The target is a Roadblock/LAMTOR2 domain-containing protein from the archaeal TACK group, possibly one domain of a longer chain. Its sequence is MAIDYEFIYTFSEELLNLDSSLRWIGISNKYGVLINVEQREGLKPLMSEEESEEYAAAAVSRYRTRVKFQSKIGKLNYAVGRYENVTRITVPISNDYFLLLTIDKEKNYDDLINKMIIPFITKNRNKFHFENLND

The binder is a 68-residue helical minibinder, and its starting sequence is SERRQLRRRIDKIIRRIAYVKELLARLEASGGNGEMIADARQELAQLKRLLRRYKREMERADREDDRQ

The site combines three parts of the target. Helical residues Y5, E6, Y9, T10, E13, E49 and E53 supply two tyrosine rings and several acids. Strand residues I35 to E38 add an edge with exposed backbone, and the loops bring M1, A2, I3, K30, Y31, V33 and L34. The surface is therefore greasy in places and strongly acidic in others. The binder covers it with two helices. In the starting model, helix 1 brings mostly basic and polar side chains (Q5, R8, R9, K12, R16), along with I13 and Y19. Helix 2 brings E43, Q46, L47, L50, R53 and Y54.

Structures and binding outcomes here are all computed estimates, and only experiments could confirm them. Each trial is compared with the working design, meaning the best predicted binder up to that point.

Trial 1 is Y19F, toward the end of helix 1. In the starting design, Y19 rests its ring against target V33. Mutation: Y19F; predicted binding call: unchanged relative to the working design, which stays as it was. F19 keeps the contact with V33, while binder Q5 loses its hydrogen bond to target E13 in the new model. The likely reason for the tie is that the mutation removes only a hydroxyl, and that hydroxyl has no modelled partner on the target.

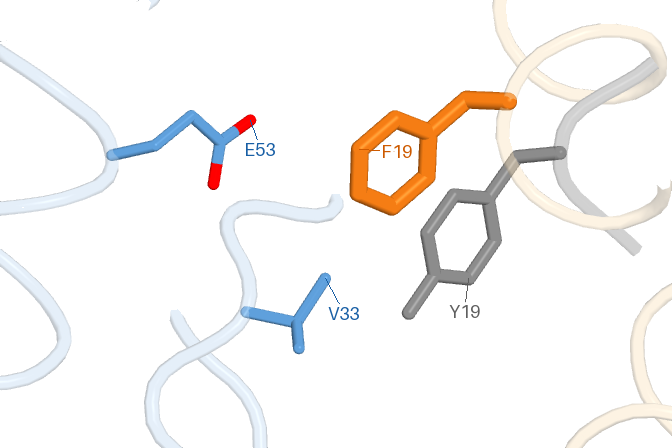
Y19F in close-up, with the old side chain in gray, the new one in orange and target residues V33 and E53 in blue. Throughout, dashed lines are the polar contacts of just the one model drawn; some don't hold up in repeat predictions, and the text doesn't count them.

Trial 2 is K12N, in the middle of helix 1. K12 is a busy residue: it lies along the ring of target Y9, hydrogen-bonds to N36 and to the backbone of V37, and forms a salt bridge with E38. Effect on predicted affinity, K12N: detrimental, so the starting design is kept. N12 holds on to the N36 hydrogen bond but loses the other three contacts. Asparagine is shorter than lysine and carries no charge, which probably explains why it cannot replace the link to acidic E38.

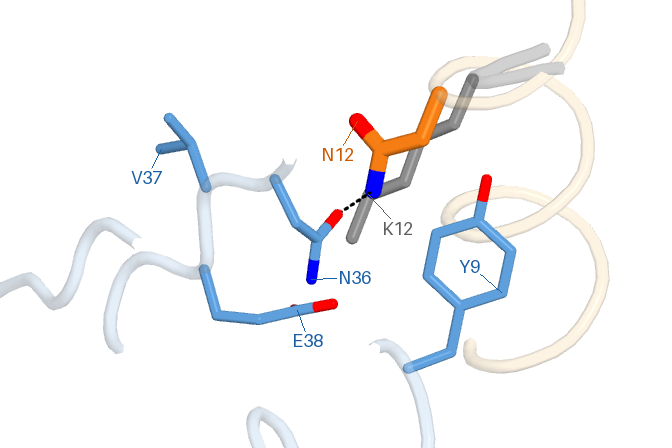
Close-up of K12N beside target residues Y9, N36, V37 and E38.

Trial 3 is Y54N, on helix 2. Y54 sets its aromatic ring against target Y9. The binder with Y54N is predicted to be a much weaker hit than the working design, and the mutation is dropped. The model gives no reliable placement for the variant at the site, so there are no new contacts to interpret. A reasonable inference is that a small polar amide cannot replace the broad ring that Y54 offers to Y9.

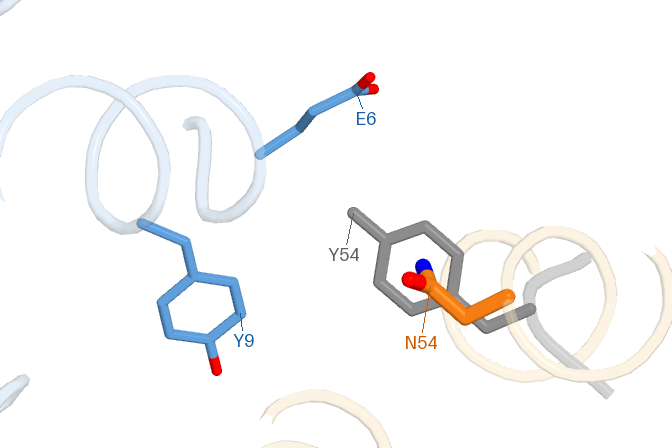
Close-up of Y54N, with target residues E6 and Y9.

Trial 4 returns to position 19 with Y19I. The starting tyrosine is again the reference, with its ring on target V33. The computed verdict on Y19I is unchanged binding, and the working design stays the same. I19 makes no lasting contact with the target, so even the V33 contact appears to be worth little here. Together with Y19F, this suggests that neither the hydroxyl nor the aromatic ring is needed at this position in the starting design.

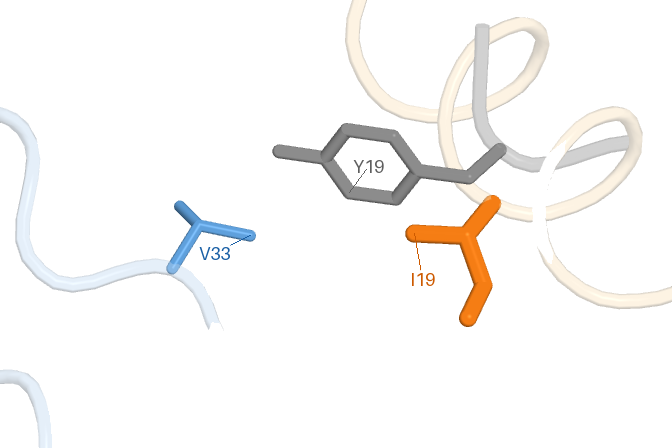
Close-up of Y19I next to target V33.

Trial 5 is Q46F, on the face of helix 2 that looks toward the target's first residues. Q46 sits against target A2. The predicted affinity conferred by Q46F equals that of the working design, and the mutation is not carried forward. F46 leans on target residues Y5 and F130 instead. Elsewhere, binder R15 gains a salt bridge with target E49 and Y54 gains a hydrogen bond to E6, while R8 loses its salt bridge with E13. The new aromatic contacts may be offset by changes around them, but the contacts alone do not settle why the result is level.

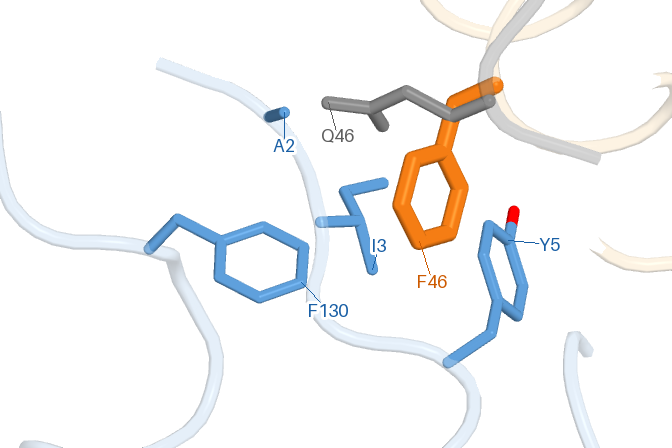
Close-up of Q46F with target residues A2, I3, Y5 and F130.

Trial 6 is E64T, near the far end of helix 2. E64 has no lasting contact with the target. For the E64T variant, the predicted binding affinity holds steady, and the working design remains in place. T64 touches nothing on the target either. The mutation swaps a charged side chain for a small neutral one, and the simplest reading is that this position lies outside the interface.

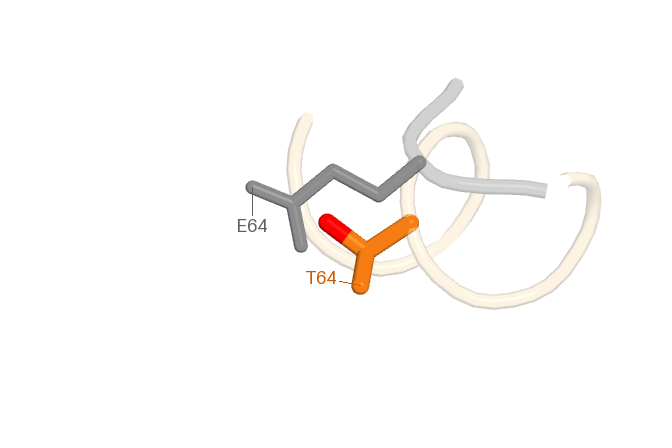
Close-up of E64T, where no target residue is near enough to be drawn.

Trial 7 is K12R, a second change at position 12. The lysine being replaced still has its contact with Y9, its hydrogen bonds to N36 and the V37 backbone, and its salt bridge with E38. Mutation: K12R; predicted binding call: greatly weakened relative to the working design, which is kept. The variant has no trustworthy modelled placement, so its contacts cannot show what fails. Arginine keeps the positive charge, so charge alone does not seem to be enough here. The larger head group may suit this crowded spot poorly, though that remains an inference.

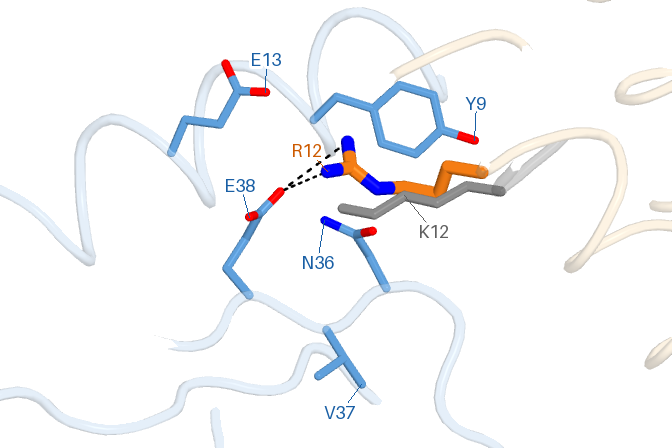
Close-up of K12R, with target residues Y9, E13, N36, V37 and E38.

Trial 8 is E43M, on helix 2. E43 lies against target I3 and Y5 and hydrogen-bonds to Y5. Effect on predicted affinity, E43M: beneficial, and the mutation is carried forward, so the working design is now the start plus E43M. M43 sits against target V33. The surroundings shift too: binder R15 gains a salt bridge with E49, and R16 gives up its hydrogen bond to Y5 for contact with L34 and a salt bridge with E53. Y19 leaves V33. A likely contribution is that methionine places a flexible, nonpolar side chain beside a nonpolar residue, where glutamate had a charge. The rearranged arginine contacts may matter as well, and the model cannot separate the two.

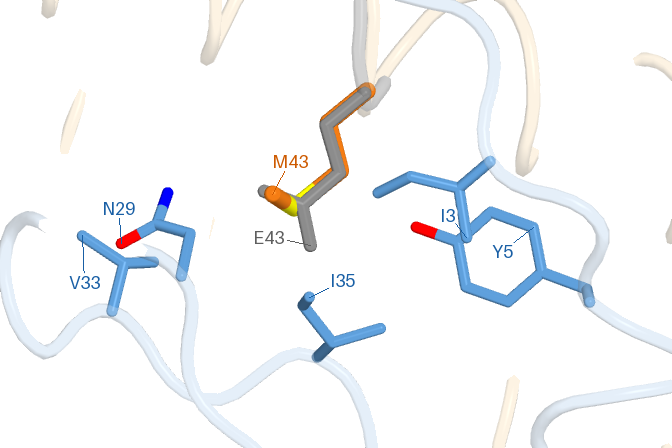
Close-up of E43M, with the old binder laid onto the new pose and target residues I3, Y5, N29, V33 and I35 shown.

Trial 9 is Q5A, near the start of helix 1. In the new working design, Q5 makes only a marginal contact with target E13. The binder with Q5A is predicted to be a comparable hit to the working design, so the mutation is not adopted. A5 has no lasting contact with the target. Y19 returns to V33, and binder Q42 loses a hydrogen bond to the backbone of M1. Removing the amide costs little in the prediction, probably because it was doing little to begin with.

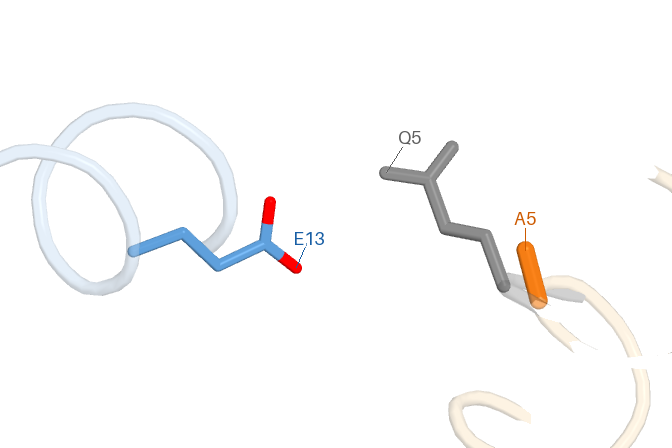
Close-up of Q5A beside target E13.

Trial 10 is R53K, on helix 2. R53 forms a salt bridge with target E6. The computed verdict on R53K is unchanged binding, and R53 stays. K53 makes the same salt bridge with E6. Both side chains are long and positively charged, so either one plausibly satisfies this acid.

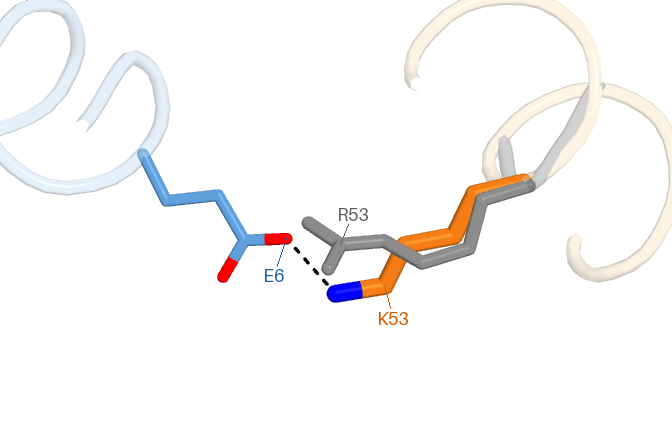
Close-up of R53K with target E6.

Trial 11 is R16K, on helix 1. In the working design, R16 hydrogen-bonds to the backbone of target L34, rests against the L34 side chain and forms a salt bridge with E53. The predicted affinity conferred by R16K exceeds that of the working design, and the mutation is carried forward. The working design now has both E43M and R16K. K16 keeps the hydrogen bond to the L34 backbone and the salt bridge with E53, but loses the contact with the L34 side chain. Lysine clearly preserves the main polar links, yet the contacts do not explain why it should do better than arginine.

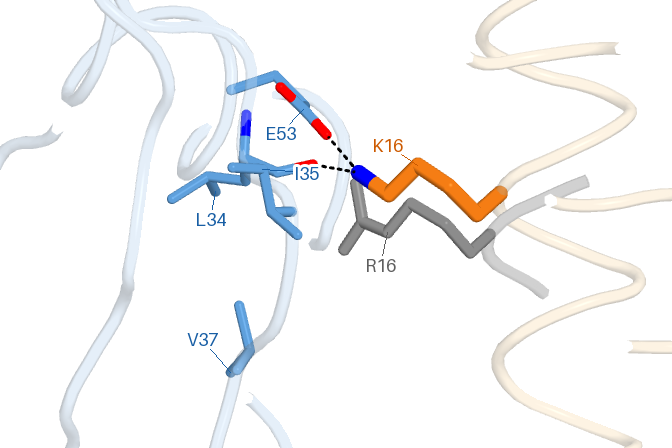
Close-up of R16K, with target residues L34, I35, V37 and E53.

Trial 12 is Q5N, at position 5 again. In the current working design, Q5 hydrogen-bonds to target E13. For the Q5N variant, the predicted binding affinity holds steady, and Q5 is retained. N5 only grazes E13, as might be expected from a shorter side chain with the same amide group. Since Q5A also ties, the hydrogen bond to E13 appears to be optional.

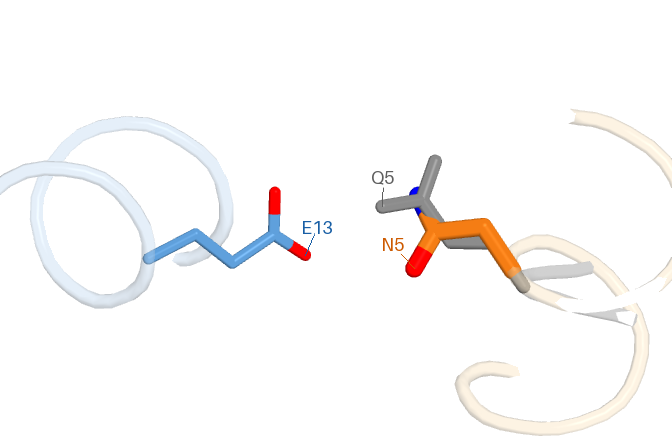
Close-up of Q5N and target E13.

Trial 13 is R9K, on helix 1. R9 lies against the ring of target Y9 and forms a salt bridge with E13. Mutation: R9K; predicted binding call: weakened relative to the working design, which keeps R9. K9 still lies against Y9, but the salt bridge with E13 is gone. Lysine has the same charge as arginine but a smaller head group, and the loss of the acid contact is the most likely reason for the decline.

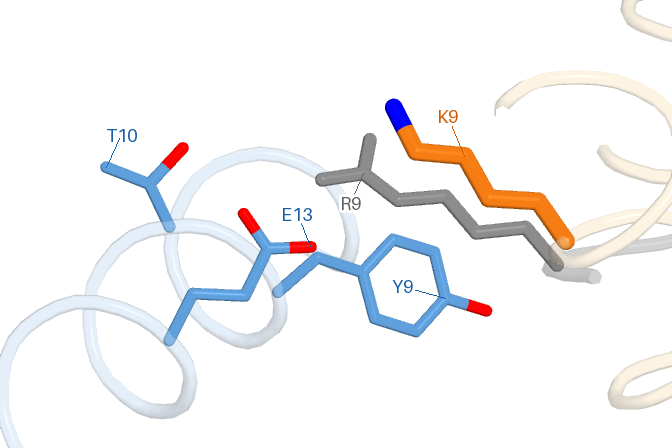
Close-up of R9K with target residues Y9, T10 and E13.

Trial 14 is L50D, on helix 2. L50 nestles against the two target tyrosines, Y5 and Y9. Effect on predicted affinity, L50D: strongly detrimental, and L50 stays. D50 has only a faint contact with Y5 and none with Y9. The mutation puts a short, negatively charged group where a greasy side chain met two aromatic rings, and acidic E6 is close by. Loss of nonpolar contact is the plainest explanation.

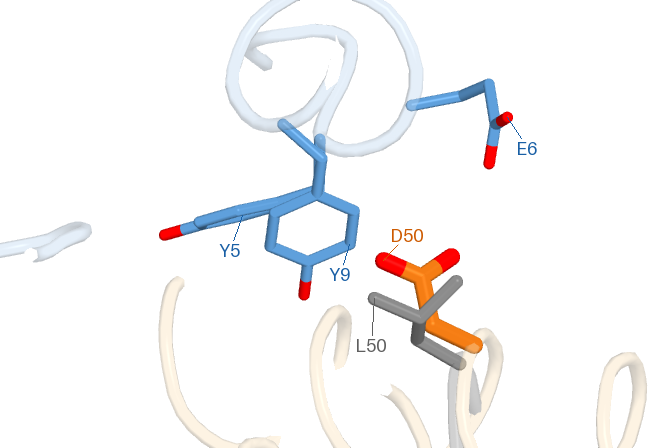
Close-up of L50D among target residues Y5, E6 and Y9.

Trial 15 is E35D, at the beginning of helix 2. E35 forms a salt bridge with target K30, a basic residue on a largely acidic site. The binder with E35D is predicted to be a comparable hit to the working design, and E35 is kept. D35 loses the salt bridge and has a slight contact with Y31. Aspartate has the same charge on a shorter side chain, which may be why it misses K30. The level result suggests that this salt bridge adds little.

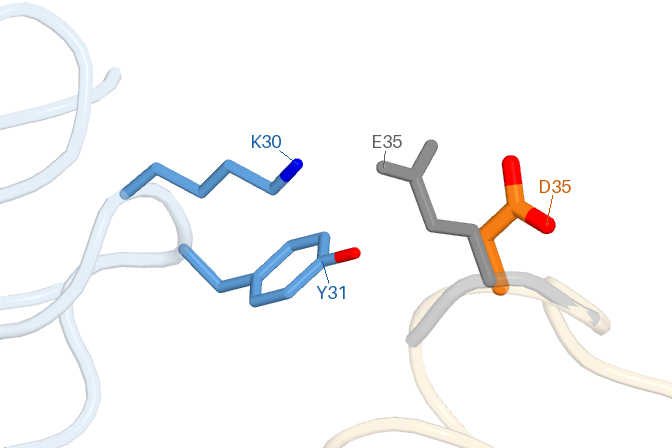
Close-up of E35D, with target residues K30 and Y31.

Trial 16 is E59R, further along helix 2 than Y54. E59 has no lasting contact with the target. The computed verdict on E59R is unchanged binding, and the working design does not change. R59 finds no target partner either. Even a full reversal of charge has no predicted effect, which fits a position too far from the target to matter much.

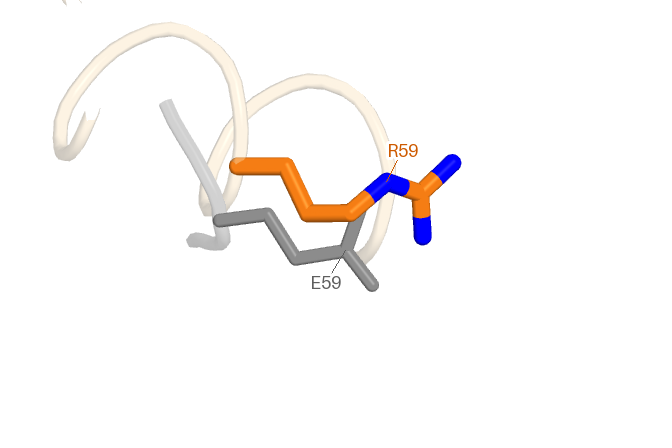
Close-up of E59R, where no target residue is near enough to be drawn.

Trial 17 is Y54S, back at position 54. In the working design, Y54 covers target E6 and Y9 and also hydrogen-bonds to E6. The predicted affinity conferred by Y54S trails far behind that of the working design, and Y54 is retained. S54 makes no lasting contact with the target, and binder R8 loses its salt bridge with E13. Serine has a hydroxyl but no ring and little reach, so it probably cannot replace either part of the tyrosine's contact.

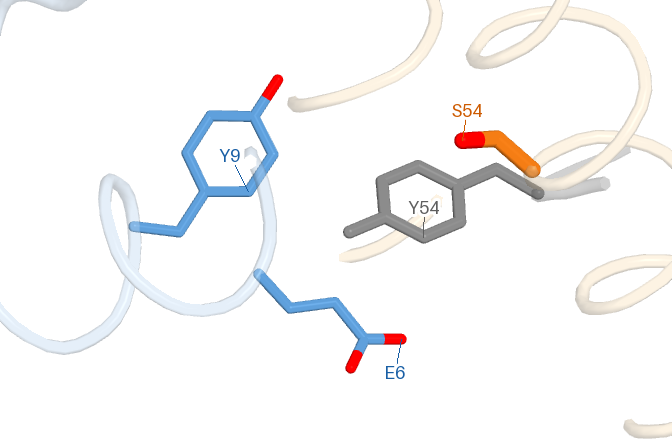
Close-up of Y54S with target residues E6 and Y9.

The overall best is the starting design plus E43M and R16K, and it is predicted to bind far better than the start. Its sequence is SERRQLRRRIDKIIRKIAYVKELLARLEASGGNGEMIADARQMLAQLKRLLRRYKREMERADREDDRQ

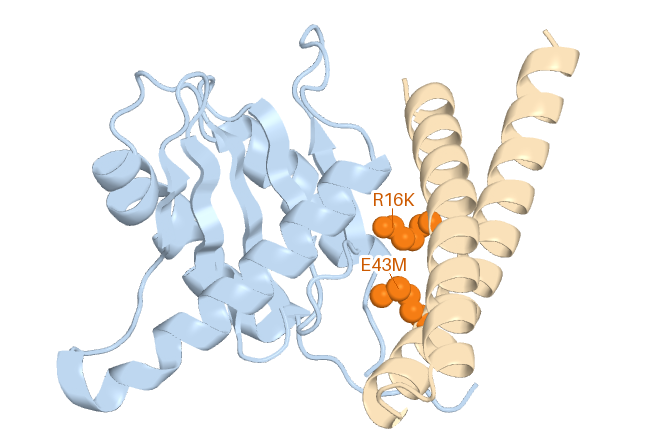
The whole final complex, with the target in pale blue, the binder in pale orange and the side chains that differ from the start as orange spheres.

The predictions favor a binder that matches this site's mix of aromatic, acidic and nonpolar surface. On helix 2, L50 and Y54 carry the contact with the target's tyrosines. Position 50 calls for a nonpolar side chain against Y5 and Y9, and the one acidic replacement tried there is very costly. Position 54 calls for a large aromatic that covers Y9 and can reach E6, since both small polar replacements fail badly. Position 43 favors methionine over glutamate near V33 and I35, although the surrounding contacts moved with that change.

On helix 1, the basic residues are not interchangeable. Position 12 favors lysine, which joins N36, the V37 backbone and E38; both asparagine and arginine do worse. Position 9 favors arginine, which reaches E13 while covering Y9. Position 16 favors lysine by E53 and the L34 backbone, for reasons the contacts leave open. At position 53, either arginine or lysine serves E6.

Other positions leave more freedom. Position 5 tolerates the loss of its contact with E13, position 35 the loss of its salt bridge with K30, and position 46 a change from glutamine to phenylalanine. Position 19 accepted phenylalanine and isoleucine, though only in the starting design. Positions 59 and 64 appear to lie outside the interface. What to avoid is an acid against the tyrosines, a small polar residue in place of Y54, and any assumption that a matching charge is enough.